# Editing a minibinder against isopentenyl phosphate kinase

The target is isopentenyl phosphate kinase from Archaeoglobaceae: MRILKIGGALITDKSDGAFEVARLDVIESISRQLDGEVILVHGVGSFGHPHVKMYGLSREGVAKTHHACLKLNSIVCESLIRAGKHPLPVHPLEFFSSPDFDFLRSAVEEGFIPVMHGDIVYEAGRFRVMSGDEVVRILAEKLRPEAVGFASDTAVVVDGEVVELVHSGNVDSVLEATSPASGKADVTGGMRGKLEEALRIARICDVYIFSGYEKDAIRRFLSGEHVGTKVAKVF

The starting binder has 82 residues: GDDDDDAEIEALWDEVKELIDELGEGDELDHIIDFGNEDDDDDDAVLIALLQAIKTQYADDPDVVDAAQAILDVVRARQARQ

Folding the sequences together gives this model.
Amino acid sequence: MRILKIGGALITDKSDGAFEVARLDVIESISRQLDGEVILVHGVGSFGHPHVKMYGLSREGVAKTHHACLKLNSIVCESLIRAGKHPLPVHPLEFFSSPDFDFLRSAVEEGFIPVMHGDIVYEAGRFRVMSGDEVVRILAEKLRPEAVGFASDTAVVVDGEVVELVHSGNVDSVLEATSPASGKADVTGGMRGKLEEALRIARICDVYIFSGYEKDAIRRFLSGEHVGTKVAKVF
Amino acid sequence: GDDDDDAEIEALWDEVKELIDELGEGDELDHIIDFGNEDDDDDDAVLIALLQAIKTQYADDPDVVDAAQAILDVVRARQARQ
Repeated sequence: MRILKIGGALITDKSDGAFEVARLDVIESISRQLDGEVILVHGVGSFGHPHVKMYGLSREGVAKTHHACLKLNSIVCESLIRAGKHPLPVHPLEFFSSPDFDFLRSAVEEGFIPVMHGDIVYEAGRFRVMSGDEVVRILAEKLRPEAVGFASDTAVVVDGEVVELVHSGNVDSVLEATSPASGKADVTGGMRGKLEEALRIARICDVYIFSGYEKDAIRRFLSGEHVGTKVAKVF
Repeated sequence: GDDDDDAEIEALWDEVKELIDELGEGDELDHIIDFGNEDDDDDDAVLIALLQAIKTQYADDPDVVDAAQAILDVVRARQARQ
């Protein structure tokens, strides 16, 4: 079984002034490619981010952010149904209050696609945000998939070229080459942030970082082919 | 120049982090940063959106708001010069 993350920048319009705008053609193309045993996690993009920006984690912000995430999840699930797939929406707010990872595994084995996403969660007596990337990391730790794929705008690129393989021999060099130019490295994740997340998961399994715009890339990832940048499992 | 802008942004960002840590909110800031960054590849757009979220979340702390706004002013002035 594999875990696939589809980025919010891939599936939503995040241009200035865009508010809760799904990229339906992209979502439909992704839906047609999902085959085999997969758990899908999607980002929140222009559905989730504007509510946190406007309302923070007030009661209004929590309610609006969670609701917006559900709207995007419903759009993704509807697209999967139209493509002949069998999605099961699984919302982090409710799921992580009493997580049942055996259910996720059983659902996948029965031919369903659990579809999770970035969300609000309740933890340690307060509401907080949980990114889709954090959801993926938790699932990888608990389910120990064969591989994790991150489909977004691009693979890891250094000097205009895709880095096909990140391994113990080149990881420090690739990290340095992807470091942000600004003095705010911790603030703007960018390419380095994606690589750092992949390295955390690489303790468990191989991780692929690739463009969701590359022809059939999701289908190829799910079939076990190399796509974009592979971050090899570290020991 | 741009190097002076980067140094100013870094100093102000360190101030924002310190102010939020003094509130006991360092973990919450880390969650906001992670949530805002996962789906965005444009460094300035991500930074602007993050600073606006910080100003909203900590609106009752004028020192946090002022420090975050100072960063926004530097970033937007830089964009206007490009």

The site combines a patch around target Val44, His49, Val52 and Met130 with glycine-rich loops and several basic side chains, including target Lys5, Lys14, Lys53 and Arg128. Target Val187 and Thr188 offer another packing surface. Every structure and binding effect here is computed, not measured.

## 1. Positions 6, 9 and 35

After editing aspartate 6 to glutamate, isoleucine 9 to glutamate and phenylalanine 35 to leucine, does the binder bind more or less avidly?

Result: Far less avidly, by prediction.

In the starting design, binder Phe35 nestles among target Val44, His49, Val52 and Met130, while binder Ile9 meets target Lys184. Shrinking one and charging the other may spoil that packing, though the variant cannot be placed reliably.

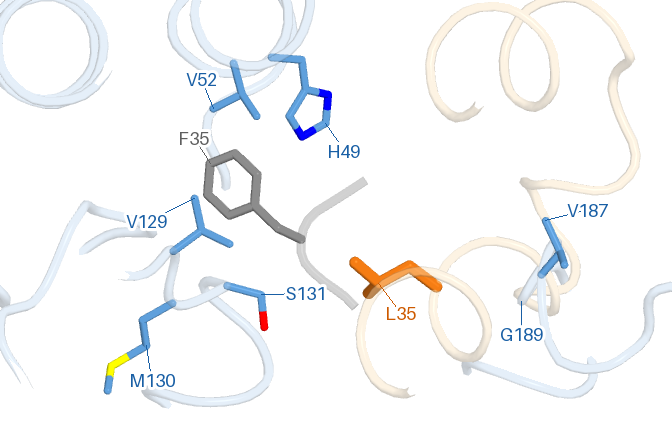
Phenylalanine 35 to leucine, overlaid on the earlier pose near target His49, Val52 and Met130, with the old side chain gray, the new orange and target residues blue. These views use one predicted model apiece and draw its polar contacts as dashes; some don't hold up in repeat predictions, and the text doesn't count them.

## 2. Positions 34, 38 and 52

With aspartate 34 to threonine, glutamate 38 to glutamine and glutamine 52 to asparagine, is the variant stronger or weaker than the current lead?

Result: Much weaker, as modelled.

The original residues hydrogen-bond to target Ser131, form a salt bridge with target Lys5 and hydrogen-bond to target Lys53, respectively. No dependable structure shows which interactions survive.

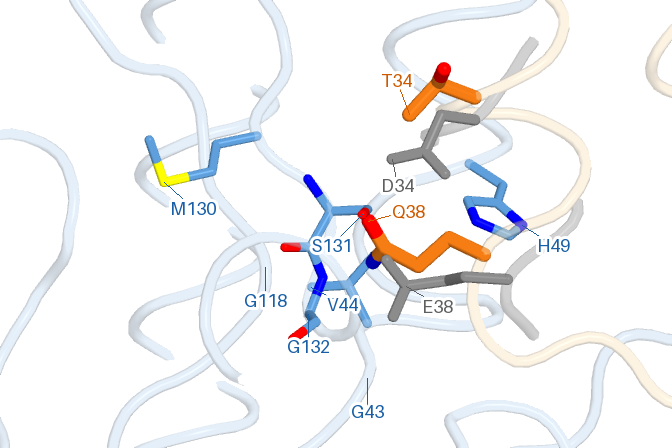
Glutamate 38 to glutamine and aspartate 34 to threonine, near target His49, Ser131 and Gly132.

## 3. Positions 35, 38 and 53

Is binding preserved, improved or reduced following phenylalanine 35 to methionine, glutamate 38 to glycine and alanine 53 to glutamate?

Result: Predicted binding is greatly reduced.

The binder gives up both its well-packed ring and the charge facing target Lys5. Either could matter, but the new arrangement is uncertain.

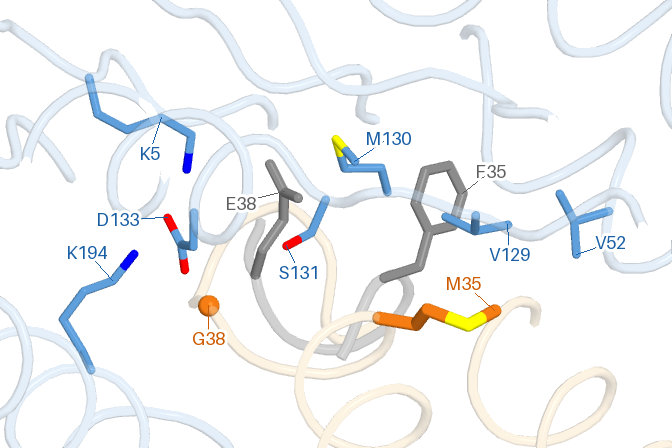
Phenylalanine 35 to methionine and glutamate 38 to glycine, near target Lys5, Val52 and Met130.

## 4. Position 49

Does editing alanine 49 to methionine affect binding?

Result: It seems to: computed binding improves greatly, and this variant becomes the current lead.

Alanine, on the binder's third helix, makes no lasting contact, whereas methionine reaches target His49. Laying a flexible, nonpolar chain against that residue plausibly explains the gain, even though binder Asp41 loses its salt bridge to target Lys194.

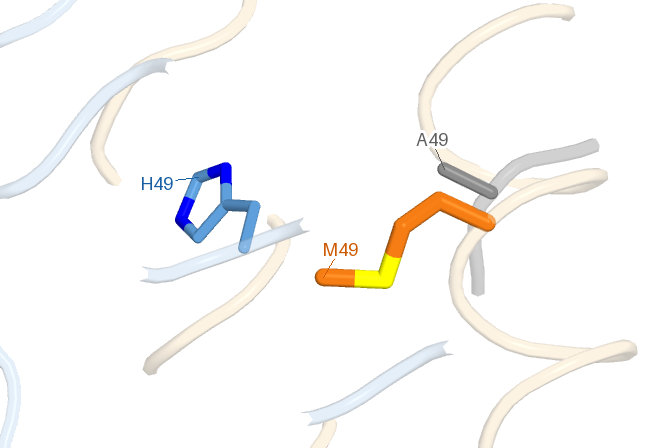
Alanine 49 to methionine, beside target His49.

## 5. Positions 10, 38 and 50

Would you expect glutamate 10 to aspartate, glutamate 38 to arginine and leucine 50 to phenylalanine to make a better or worse binder?

Result: A far worse binder, by prediction.

Binder positions 10 and 50 only graze the target in the current lead. Reversing the charge at 38, beside target Lys5, is a natural suspect, but there is no trustworthy complex to inspect.

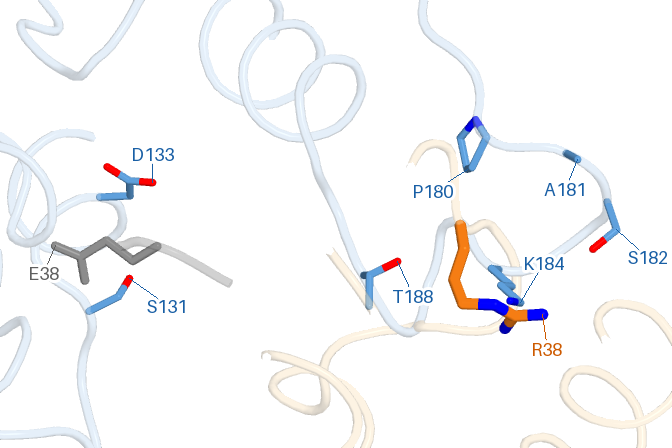
Glutamate 38 to arginine, overlaid on the earlier pose near target Ser131, Asp133 and Lys184.

## 6. Position 35

After phenylalanine 35 to serine, does the binder hold the target more or less avidly?

Result: Far less avidly, the calculation suggests.

This edit alone leaves the binder without a convincing placement. Small, polar serine presumably cannot fill the largely hydrophobic pocket that the ring occupies.

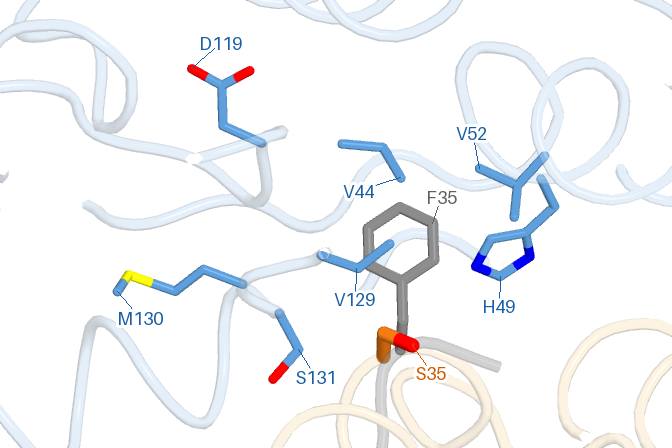
Phenylalanine 35 to serine, among target Val44, His49, Val52 and Met130.

## 7. Positions 3, 40 and 45

Is a variant with aspartate 3 to glutamate, aspartate 40 to glycine and alanine 45 to glutamine stronger or weaker than the current lead?

Result: Stronger, as modelled, and all three edits carry forward.

Binder Gln45 now rests against target Lys53, while binder position 3 stays out of contact. Glycine forfeits a salt bridge to target Lys14 but may relax the loop, where binder Asp41 gains a backbone hydrogen bond to target Thr188. No single edit can claim the credit.

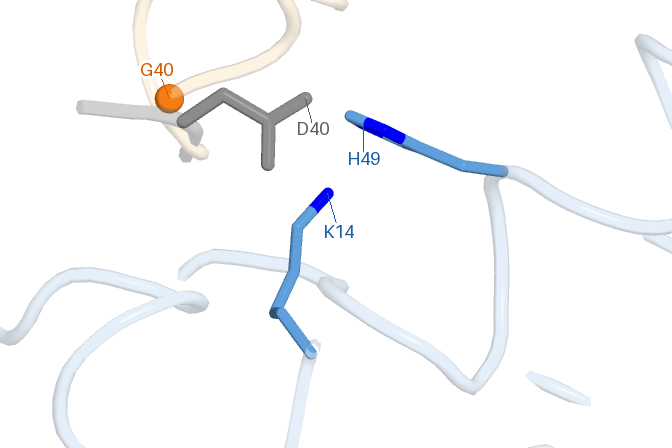
Aspartate 40 to glycine, near target Lys14 and His49.

## 8. Positions 17, 38 and 43

Following lysine 17 to alanine, glutamate 38 to glutamine and aspartate 43 to asparagine, is binding preserved, improved or reduced?

Result: Sharply reduced, by prediction.

Neutral binder Gln38 lies against target His49, abandoning the salt bridge to target Lys5 and hydrogen bonds to the backbone of target Gly132 and Asp133. That may be costly, although binder residue 43 also switches partners, from target Thr188 to Ala185.

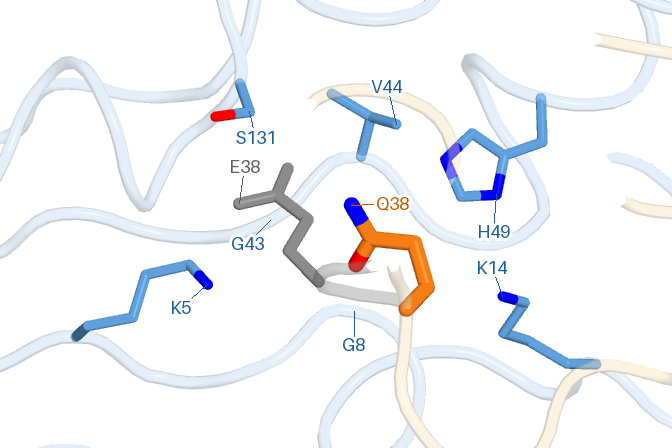
Glutamate 38 to glutamine, near target Lys5, His49 and Ser131.

## 9. Position 31

Can you tell whether histidine 31 to glutamate affects binding?

Result: It seems to: predicted binding weakens greatly.

Histidine lies against target Arg128 and hydrogen-bonds to it. Glutamate keeps the packing and forms a salt bridge, which sounds attractive, so these contacts do not explain the drop. Elsewhere, binder Asp41 loses its bond to target Thr188.

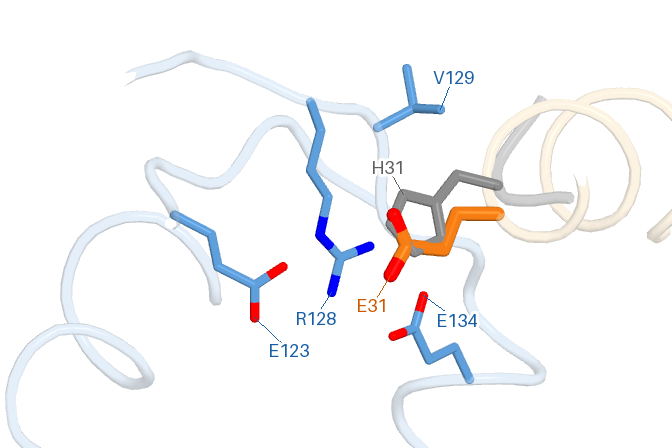
Histidine 31 to glutamate, near target Glu123, Arg128 and Glu134.

## 10. Positions 31, 33 and 37

Do histidine 31 to glutamate, isoleucine 33 to valine and asparagine 37 to glycine make a better or worse binder?

Result: A much worse one, as computed.

In the current lead, binder Ile33 and Asn37 touch target Val187 and Thr188, respectively. The new contacts are unresolved, but variant 9 suggests that the glutamate could account for the loss by itself.

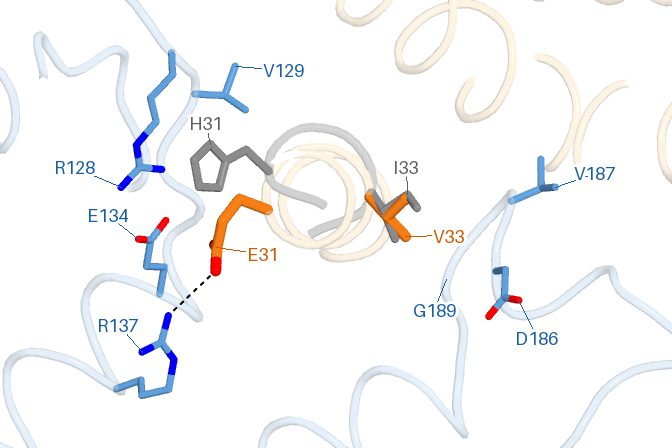
Histidine 31 to glutamate and isoleucine 33 to valine, near target Arg128, Glu134 and Val187.

## 11. Positions 31, 37 and 53

After histidine 31 to tyrosine, asparagine 37 to isoleucine and alanine 53 to serine, is binding more or less avid?

Result: Far less avid, by prediction.

Tyrosine may fit poorly beside target Arg128, isoleucine cannot offer asparagine's side-chain hydrogen bonding near target Gly189, and serine adds polarity beside target Leu57. Without a reliable placement, these remain guesses.

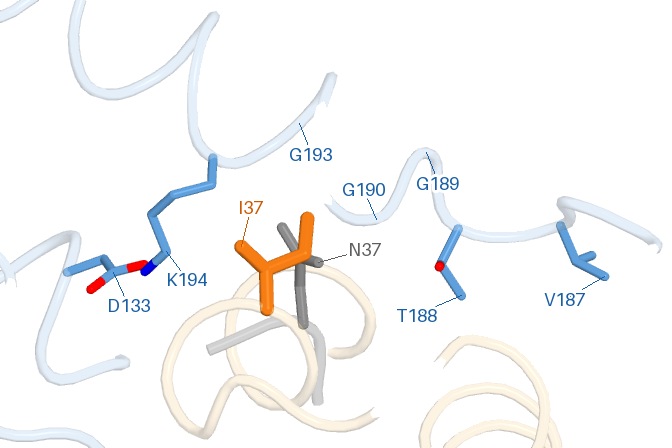
Asparagine 37 to isoleucine, near target Thr188, Gly189 and Gly190.

## 12. Positions 35, 48 and 49

With phenylalanine 35 to tryptophan, isoleucine 48 to glutamate and methionine 49 to alanine, is the variant stronger or weaker than the current lead?

Result: Weaker, as modelled.

Tryptophan stays in the pocket and reaches farther, to target Thr65 and Asp119. Meanwhile, binder positions 48 and 49 surrender their packing around target Lys53. That loss may outweigh any benefit of the larger ring, whose own effect is not isolated.

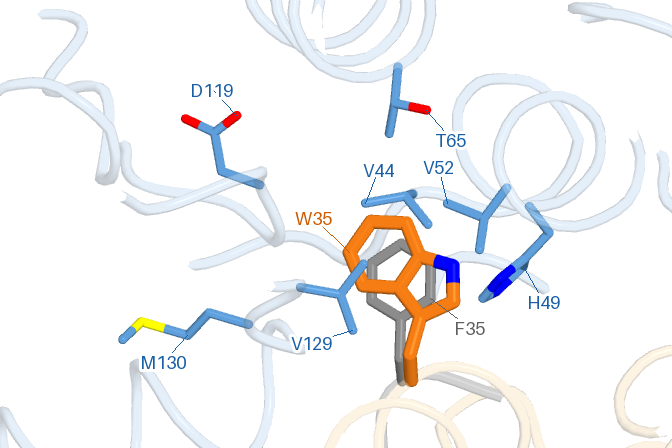
Phenylalanine 35 to tryptophan, among target Val44, His49, Thr65 and Asp119.

## 13. Position 31

Is binding preserved, improved or reduced following histidine 31 to glutamine?

Result: Greatly reduced, the prediction says.

Glutamine still touches target Arg128 but lacks the hydrogen bond. Since both neutral glutamine and charged glutamate fare badly, histidine's ring shape and bonding geometry probably suit this spot.

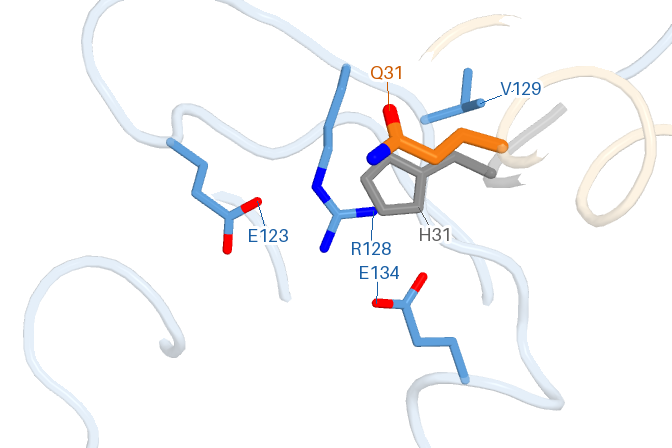
Histidine 31 to glutamine, near target Arg128, Val129 and Glu134.

## 14. Positions 6, 25 and 38

Do aspartate 6 to serine, glutamate 25 to threonine and glutamate 38 to aspartate affect binding?

Result: They seem to: computed binding weakens sharply.

Binder Asp38 keeps glutamate's partners, including target Lys5, so its contacts offer no explanation. Binder Thr25 loses the salt bridge to target Arg126, a plausible cost, and binder Ser6 hydrogen-bonds to target Gly183 instead of Ser182.

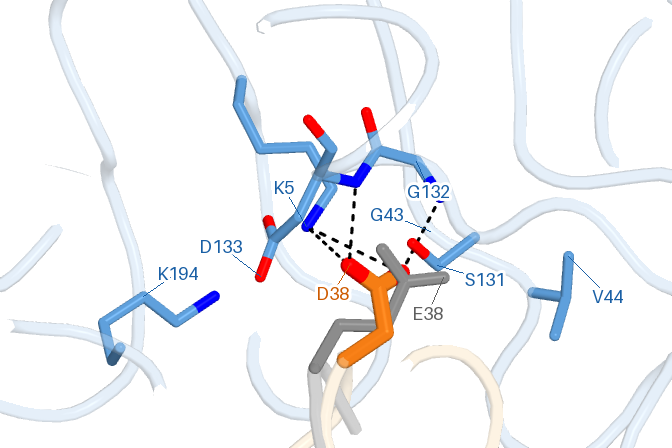
Glutamate 38 to aspartate, near target Lys5, Ser131 and Asp133.

## 15. Positions 6 and 36

Would you judge the binder better or worse after aspartate 6 to alanine and glycine 36 to phenylalanine?

Result: Better, by prediction, and this variant becomes the current lead.

Where glycine only brushes target His49, binder Phe36 presses against target His49 and Val52, extending the nonpolar contact beside binder Phe35. Binder Ala6 touches target Ser182 without aspartate's hydrogen bond. The added ring is an appealing explanation, but neither edit is tested alone.

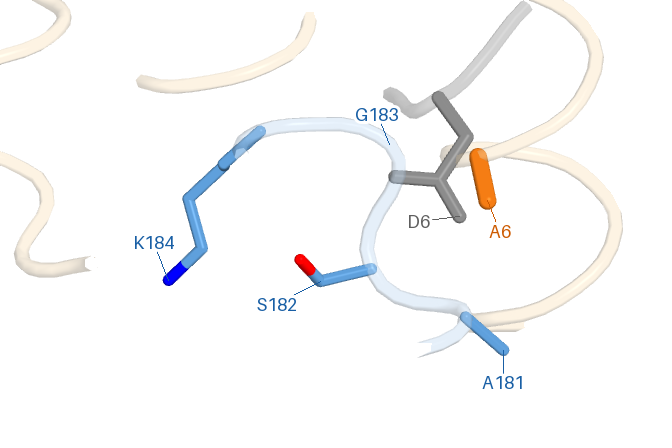
Aspartate 6 to alanine, near target Ser182, Gly183 and Lys184.

## 16. Position 28

After glutamate 28 to threonine, does the binder bind more or less avidly?

Result: Apparently neither; predicted binding looks unchanged, and the edit is not kept.

Both side chains merely skim target Leu57 and Arg126, so there is probably little to gain or lose.

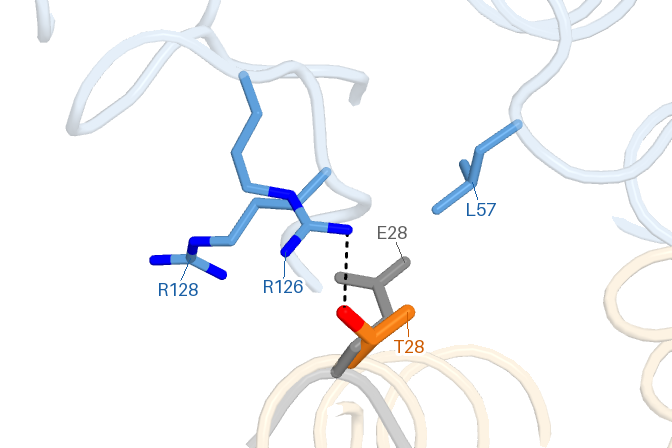
Glutamate 28 to threonine, near target Leu57, Arg126 and Arg128.

## 17. Positions 37, 49 and 51

With asparagine 37 to glycine, methionine 49 to alanine and leucine 51 to isoleucine, is the variant stronger or weaker than the current lead?

Result: Neither; it is modelled about on par, and the current lead stays.

Glycine loses hydrogen bonds to target Thr188 and Gly190, and alanine sheds most of methionine's packing. Given variant 4, that tolerance is surprising. Perhaps binder Phe36 now covers target His49 well enough, or a new bond from binder Glu3 to target Ser182 compensates.

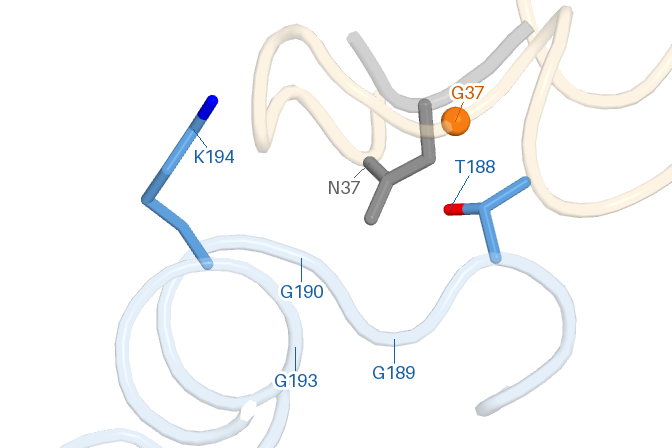
Asparagine 37 to glycine, near target Thr188, Gly189 and Gly190.

## What this target wants

The best design overall is variant 15, predicted to bind far better than the start: GDEDDAAEIEALWDEVKELIDELGEGDELDHIIDFFNEDGDDDDQVLIMLLQAIKTQYADDPDVVDAAQAILDVVRARQARQ

It carries aspartate 3 to glutamate, aspartate 6 to alanine, glycine 36 to phenylalanine, aspartate 40 to glycine, alanine 45 to glutamine and alanine 49 to methionine.

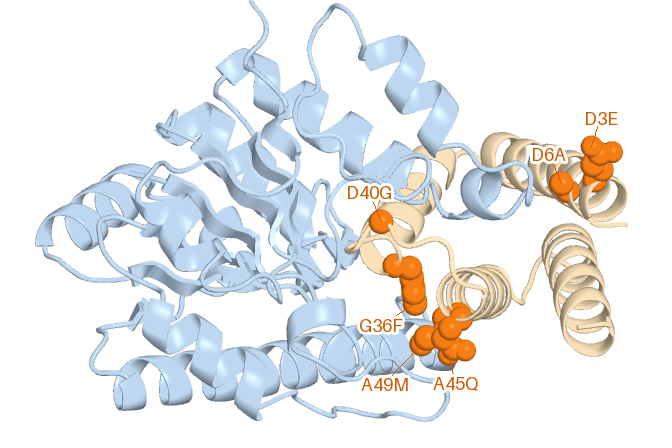
The final complex, with the target pale blue, the binder pale orange and side chains that differ from the start as orange spheres.

The predictions favor phenylalanine at binder position 35, in the pocket lined by target Val44, His49, Val52 and Met130, and histidine at binder position 31, against target Arg128. They also favor more nonpolar packing around target His49, supplied by binder Met49 and probably Phe36, though the methionine may be dispensable once that ring is present.

The binder's loop appears to suit acidic residues at 38 and 39. In the final model, binder Glu38 hydrogen-bonds to target His49 and the backbone of target Val44 and Gly45, while binder Asp39, never edited, pairs with target Lys14. Every variant replacing binder Glu38 fares far worse, although always alongside other edits. Binder Trp13, Leu47 and Leu50 cover target Val187, and binder Glu25 pairs with target Arg126, but none is tested alone.

The predictions argue against a small polar residue at binder position 35, against glutamate or glutamine at 31 and, more tentatively, against replacing glutamate at 38. They also caution against assuming that an extra salt bridge will improve predicted binding.